The target is an EF-hand domain-containing protein from Aphanomyces: MADQDGQVDMAKAQSTMDETWSAIDKSNQGYLGHDEAKLFIETTLHELGIPGDLTEESLTTILEELDNDGSGHFSKSQMIDFFSNFMCFFTDL

The starting design is a 74-residue minibinder: SRRRRIMKKIEILKQKRREAMEEIKSLKRELRRVEREEGEDSERARKIRTNIASYYFYLELINMKIEIEEAKLN

Structure prediction before any mutation:
């Protein structure tokens, strides 16, 4: 059972990611390509107020790690898991 | 002093970087075991790779923060 403070933080982050996803995946395909995934990451960081400008090289490396099957397709659940893990690490900074 | 605060912040960031790098090593060991036992395309293996990617992203931001703080000393 998640505590109420944890659910509140997740709800804010989740709402931001849902809005960003809907704005980018306009065709409602359920996945993003490489360029769209980069935009999702950059936009989500900006909206959440997380500082730092990532280089194109860093973004590409990160997406290559996520792209397990080499398809270049990134699902909504995968991107949300990625950010949820990251948000847990980042709050310790 | 301002310089002392900056140096302490850098030390904290470097410690967090070391801890993240150790966790990545641990996750890579677990990933190799899971891939061998459950297959490279298993859901568990995919989740571990996602977690590793999240840690690499975290490391990039830590490195940028360290560079910013170090620049304040020069």
């Amino acid at each position: 059972m998640a505590d109420q403070d944890g659910q509140v933080d997740m709800a804010k982050a989740q709402s931001t990611m849902d809005e960003t996803w809907s704005a980018i995946d306009k065709s409602n395909q359920g996945y993003l390509g490489h360029d769209e995934a980069k935009l999702f990451i950059e936009t989500t960081l900006h909206e959440l107020g997380i500082p730092g400008d990532l280089t194109e090289e860093s973004l590409t490396t990160i997406l290559e790690e996520l792209d397990n099957d080499g398809s270049g397709h990134f699902s909504k659940s995968q991107m949300i898991d990625f950010f949820s893990n990251f948000m847990c690490f980042f709050t310790d900074l | 002093s301002r310089r002392r605060r900056i140096m302490k912040k850098i030390e904290i960031l470097k410690q967090k970087r070391r801890e993240a790098m150790e966790e990545i090593k641990s996750l890579k060991r677990e990933l190799r075991r899971v891939e061998r036992e459950e297959g490279e395309d298993s859901e568990r293996a995919r989740k571990i790779r996602t977690n590793i990617a999240s840690y690499y992203f975290y490391l990039e931001l830590i490195n940028m923060k360290i560079e910013i703080e170090e620049a304040k000393l020069n």

The site is a largely helical, hydrophobic surface built around target Leu45, Leu54, Ile62, Phe82, Phe86 and Phe89, with Ser58, Glu65 and Asn68 offering polar groups. The binder's second helix lies along it, while the first reaches the target's terminal Leu93. All structures and binding outcomes described here are computed, not measured. Each step modifies the baseline, meaning the best design so far.

The first step, I62Q, replaces a second-helix isoleucine that rests against target Leu93. The variant is predicted to bind about as tightly as the baseline and is not kept. Binder Gln62 only grazes target Asp92 and Leu93, and binder Lys16 loses its hold on both. A new contact between binder Tyr55 and target Phe90 may compensate.

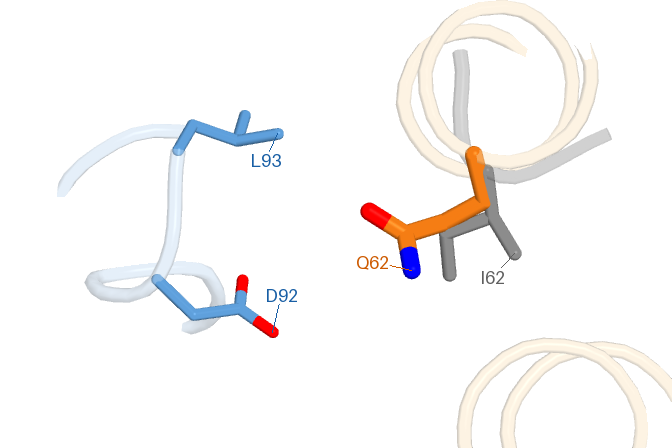
I62Q beside target Asp92 and Leu93, with the old side chain gray, the new one orange and target residues blue. Throughout, dashed lines are the polar contacts of just the one model drawn; only those that persist from model to model count as bonds in the text.

Y55M+E60F alters binder Tyr55, which lies against target Phe89, and binder Glu60, which hydrogen-bonds to target Ser58. If the pair is introduced, the predicted result is impaired binding, so the baseline stands. The complex cannot be modelled reliably, leaving no contacts to explain the loss.

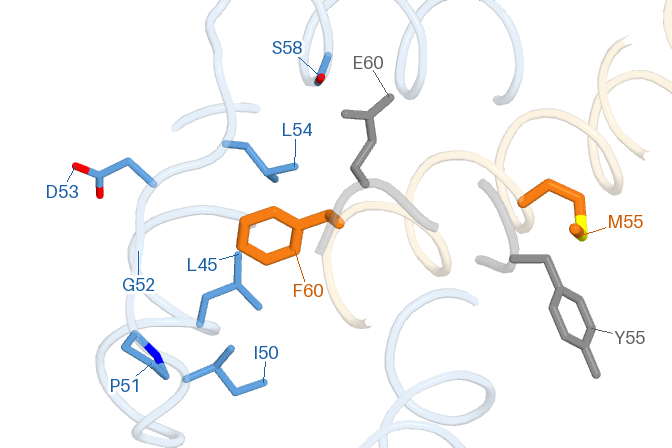
Y55M+E60F, shown with target residues including Leu45, Leu54 and Ser58.

L13T places a small polar residue in the first helix, where leucine brushes target Leu93. The change is expected to leave the binder about as able to bind, and is set aside. Binder Thr13 has no lasting target contact, suggesting that the original touch contributes little.

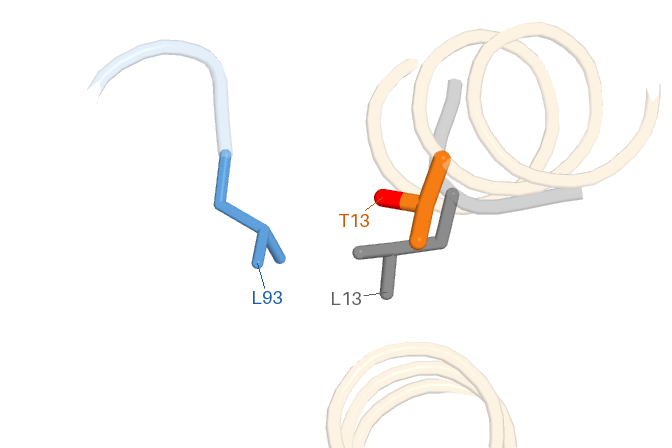
L13T, shown with target Leu93.

A53F+F57Y enlarges binder Ala53, which rests on target Leu66 and Phe82, and adds a hydroxyl to binder Phe57, which sits in a hydrophobic patch that includes target Leu45, Ile62, Phe82 and Phe86. The variant is predicted to bind less tightly than the baseline, and neither change is kept. Its position on the target is too uncertain for contacts to be read. Crowding by the new ring or burial of the polar hydroxyl could account for the loss.

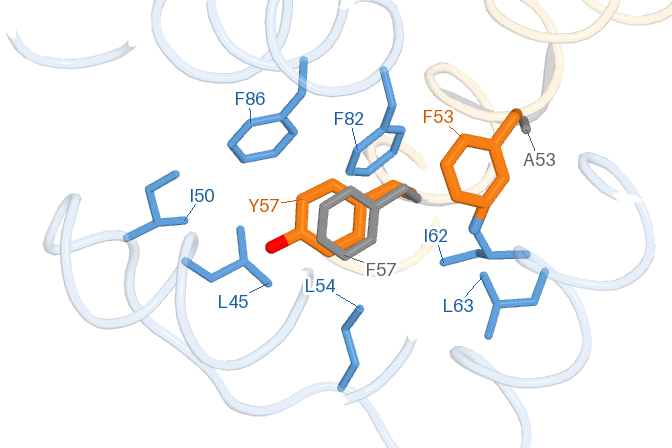
A53F+F57Y, shown with target residues including Leu45, Leu54, Ile62, Phe82 and Phe86.

L13I exchanges binder Leu13, which lightly touches target Leu93, for its β-branched isomer. Computed affinity roughly matches the baseline, which stays. Like threonine at this position, binder Ile13 fails to engage the target steadily, so polarity seems to matter little here.

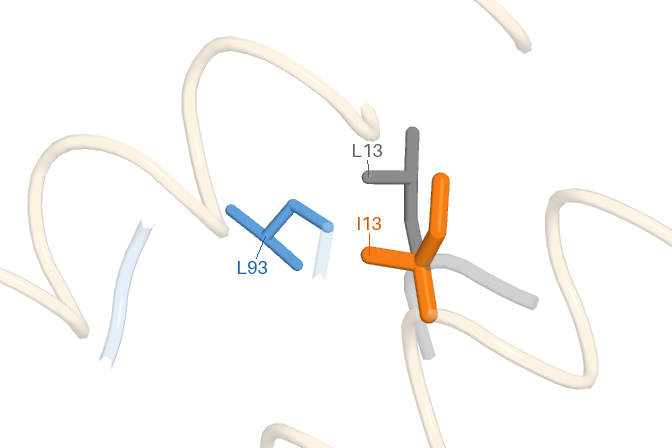
L13I, shown with target Leu93.

I52N puts an amide where a second-helix isoleucine skims target Glu65. The prediction is essentially no change in binding, and isoleucine is retained. Binder Asn52 sits more closely against that glutamate, but without an evident hydrogen bond to reward its polarity.

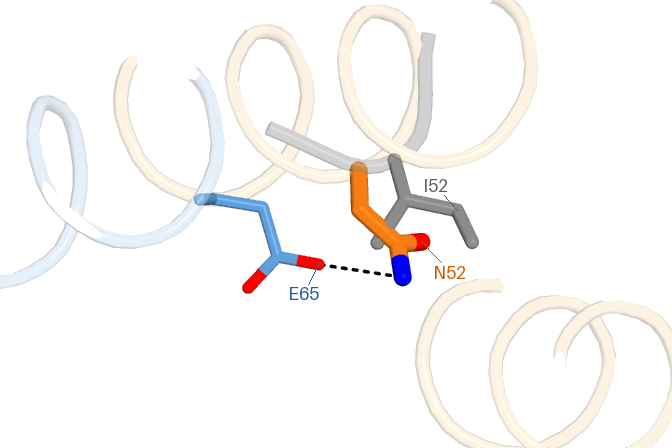
I52N, shown with target Glu65.

I12H+K65L changes binder Ile12, a first-helix residue without steady target contact, and binder Lys65, which lies against target Phe90 and Leu93 from the second helix. The pair is predicted to leave the binder far better able to bind, and becomes the baseline. Binder His12 grazes target Leu93, binder Leu65 grazes target Pro51 and Leu93, and binder Leu13 now settles against that same target leucine. Removing a charge from hydrophobic surroundings may help, but these light contacts do not explain so large a gain, and neither change is tested alone.

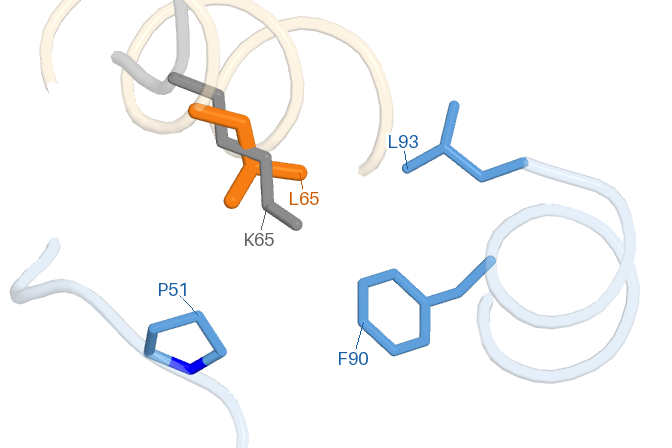
K65L, shown with target Pro51, Phe90 and Leu93.

M64I replaces a second-helix methionine lying along the target loop at Gly52, Asp53 and Leu54. The variant is modelled as binding more tightly than the baseline and is carried forward. Binder Ile64 still meets target Gly52 and Leu54. A shorter, less flexible side chain plausibly fits this loop while giving up less freedom on binding.

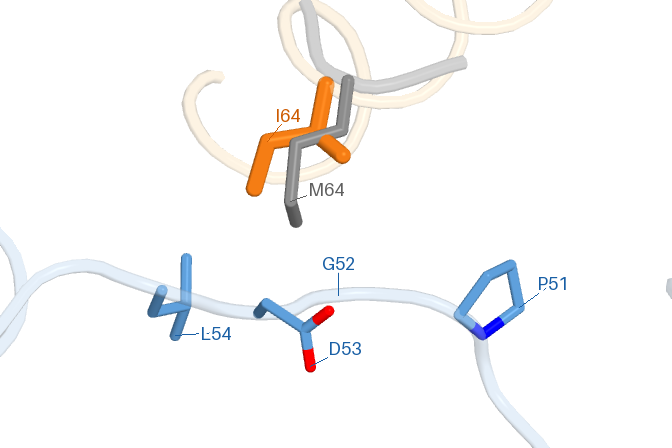
M64I beside the target loop from Pro51 to Leu54.

D41N+Y55L neutralizes binder Asp41, a loop residue with no steady target contact, and replaces the tyrosine resting on target Phe89. With both introduced, the computed verdict is improvement, and both join the baseline. Binder Asn41 remains unengaged, binder Leu55 keeps the contact with target Phe89, and binder Glu60 now also reaches target Leu54. An aromatic ring appears unnecessary at binder position 55, although the gain cannot be assigned to either change.

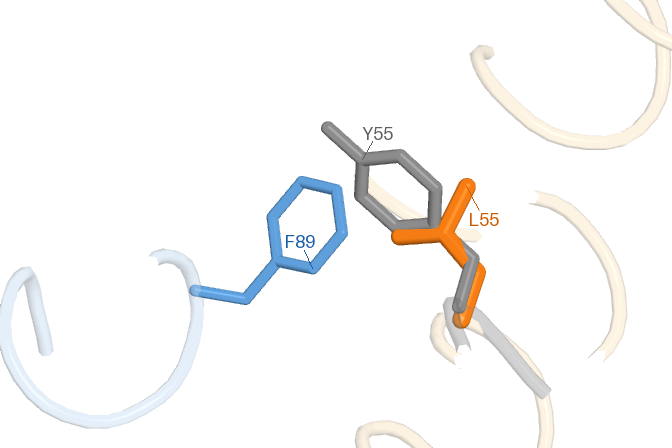
Y55L, shown with target Phe89.

R49P+E60Q alters two second-helix residues: Arg49, which touches target Asn68, and Glu60, which meets target Leu54 and hydrogen-bonds to target Ser58. The binder is expected to be far less able to bind, and the pair is dropped. Binder Pro49 still touches target Asn68, but binder Gln60 loses both the hydrogen bond and the leucine contact. Proline lacks the backbone NH that a helix needs and may distort this one, so either change could be responsible.

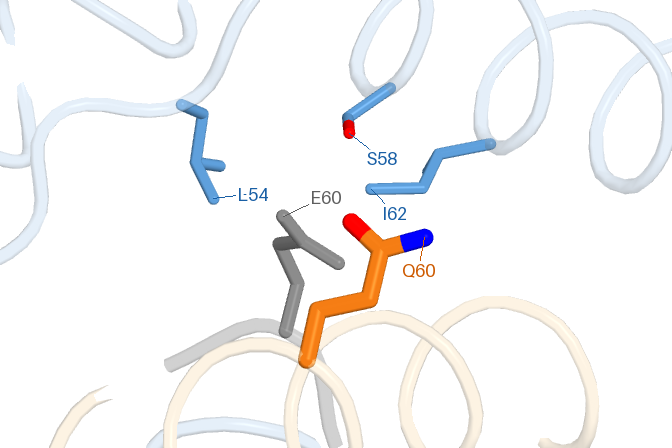
E60Q, shown with target Leu54, Ser58 and Ile62.

L61I reshapes a second-helix side chain that contacts target Leu54 and Phe86. The variant is predicted to bind more tightly and becomes the baseline. Binder Ile61 meets target Leu45, Phe86 and Phe90, while binder Ile68 gains a contact with target Pro51. Since leucine and isoleucine are the same size, the benefit probably comes from how their branching fits this hydrophobic patch.

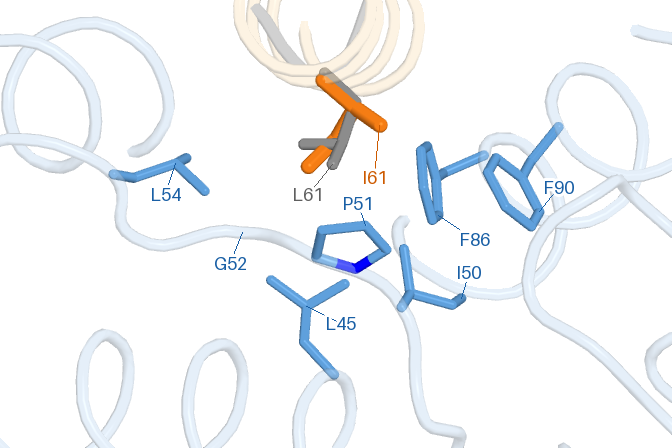
L61I, shown with target residues including Leu45, Leu54, Phe86 and Phe90.

L55D+E60L adds a charge where binder Leu55 meets target Phe89, and removes one where binder Glu60 meets target Leu54 and Ser58. The predicted effect is impairment, and neither change is kept. Binder Asp55 stays against the phenyl ring, probably a poor setting for a carboxylate. Binder Leu60 adds a contact with target Ile62 but cannot hydrogen-bond to the serine, which may also be costly.

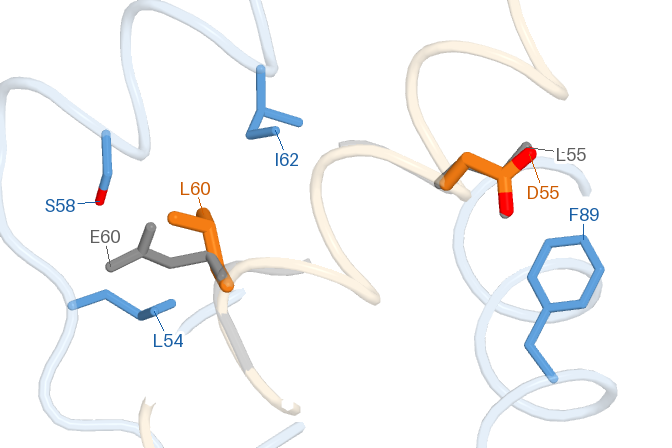
L55D+E60L, shown with target Leu54, Ser58, Ile62 and Phe89.

K16L+I68V changes first-helix Lys16, which lies against target Leu93, and second-helix Ile68, which lies against target Pro51. The pair is computed to leave the binder far less able to bind, and is discarded. Binder Leu16 still reaches target Leu93, but binder Leu13 and Ile62 no longer rest on it, and the shorter binder Val68 loses the target proline. Loosening at both spots may explain the decline, though the two changes are not separated.

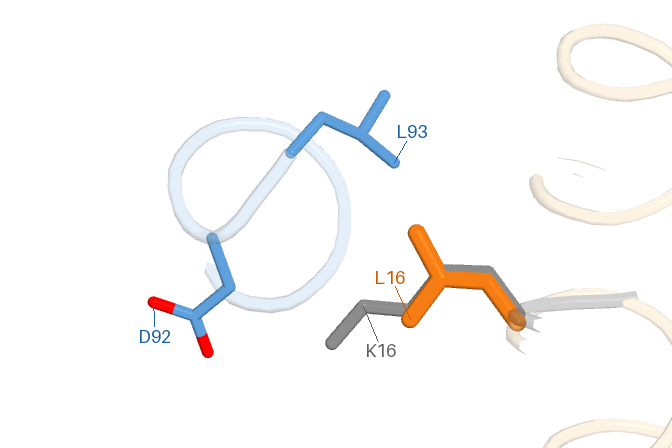
K16L, shown with target Asp92 and Leu93.

N51D puts a charge on a second-helix residue that lightly touches target Asn85 and Phe89. The variant is expected to bind about as tightly as the baseline and is not adopted. Binder Asp51 gains a hydrogen bond to target Asn85, whose benefit may be offset by the cost of stripping water from the carboxylate.

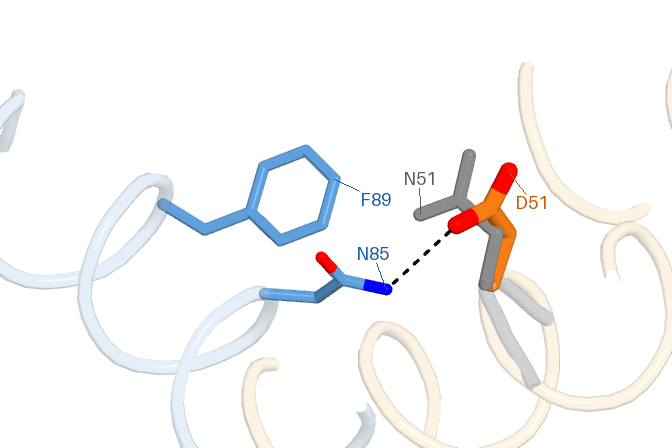
N51D, shown with target Asn85 and Phe89.

R49N+F57I replaces binder Arg49, now hydrogen-bonded to target Asn68, and binder Phe57, which sits among target Ile41, Leu45, Leu54, Ile62, Phe82, Phe83 and Phe86. The computed verdict is no appreciable change in binding, so the baseline stays. Binder Ile57 gives up target Ile41, Leu45 and Phe83. Meanwhile binder Asn49 hydrogen-bonds to target Glu65 and binder Ile61 reaches target Ile50, so gains and losses may cancel.

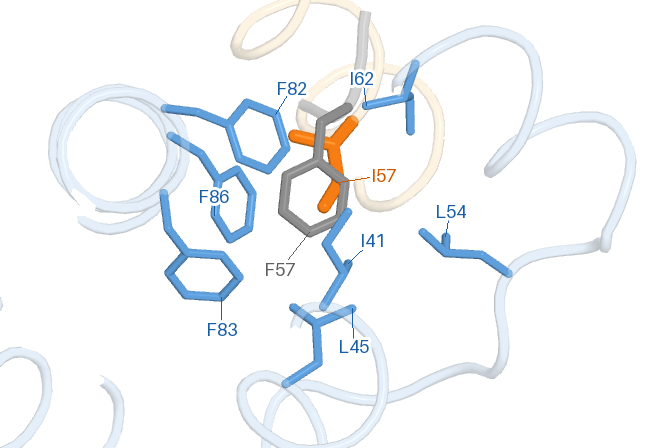
F57I, shown with target residues including Ile41, Leu45, Phe82, Phe83 and Phe86.

R46F substitutes an aromatic ring for a second-helix arginine lying against target Asn68. The binder is predicted to remain about as able to bind, and arginine is kept. Binder Phe46 makes the same contact, which suggests that it does not depend on charge.

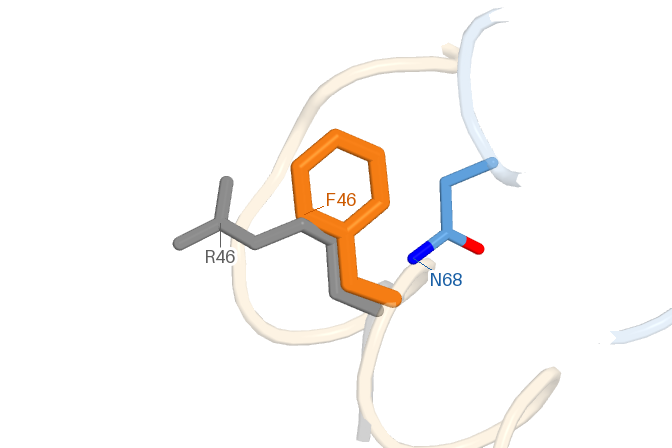
R46F, shown with target Asn68.

The best design carries I12H+D41N+Y55L+L61I+M64I+K65L and is predicted to bind far better than the starting design, with a confidently modelled interface: SRRRRIMKKIEHLKQKRREAMEEIKSLKRELRRVEREEGENSERARKIRTNIASLYFYLEIINILIEIEEAKLN

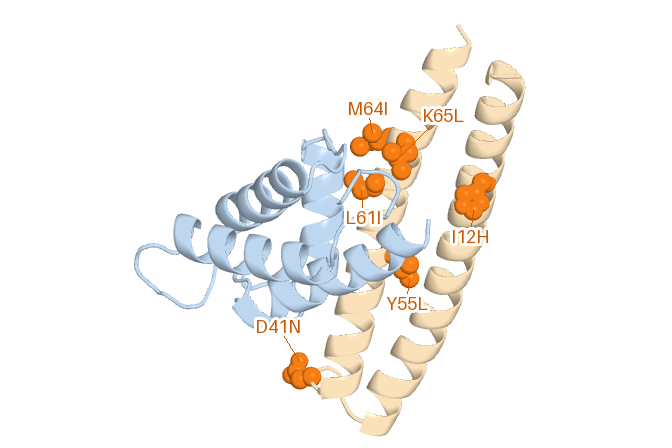
The final complex, with the target pale blue, the binder pale orange and side chains that differ from the start as orange spheres.

The predictions favor a binder helix that presents a hydrophobic face to this target. Binder Phe57 fills the central patch, although isoleucine is tolerated there alongside R49N. Binder Thr50 and Ala53 cover target Leu66 and Phe82, binder Ser54 hydrogen-bonds to the backbone of that phenylalanine, and binder Tyr58 spans target Phe86, Phe89, Phe90 and Leu93. The clearest preferences, each shown by a single change, are for isoleucine at binder positions 61 and 64. Leucine at positions 55 and 65 is also favored, with Asn41 and His12 as the respective partner changes.

Binder Glu60 appears worth keeping for its hydrogen bond to target Ser58, since every pair that replaces it lowers predicted binding. Also disfavored, though only tested in pairs, are proline within the binding helix, a carboxylate against target Phe89, the bulkier A53F+F57Y at the center, and K16L+I68V near target Leu93 and Pro51. The single changes tried at binder positions 13, 46, 51, 52 and 62 make little predicted difference.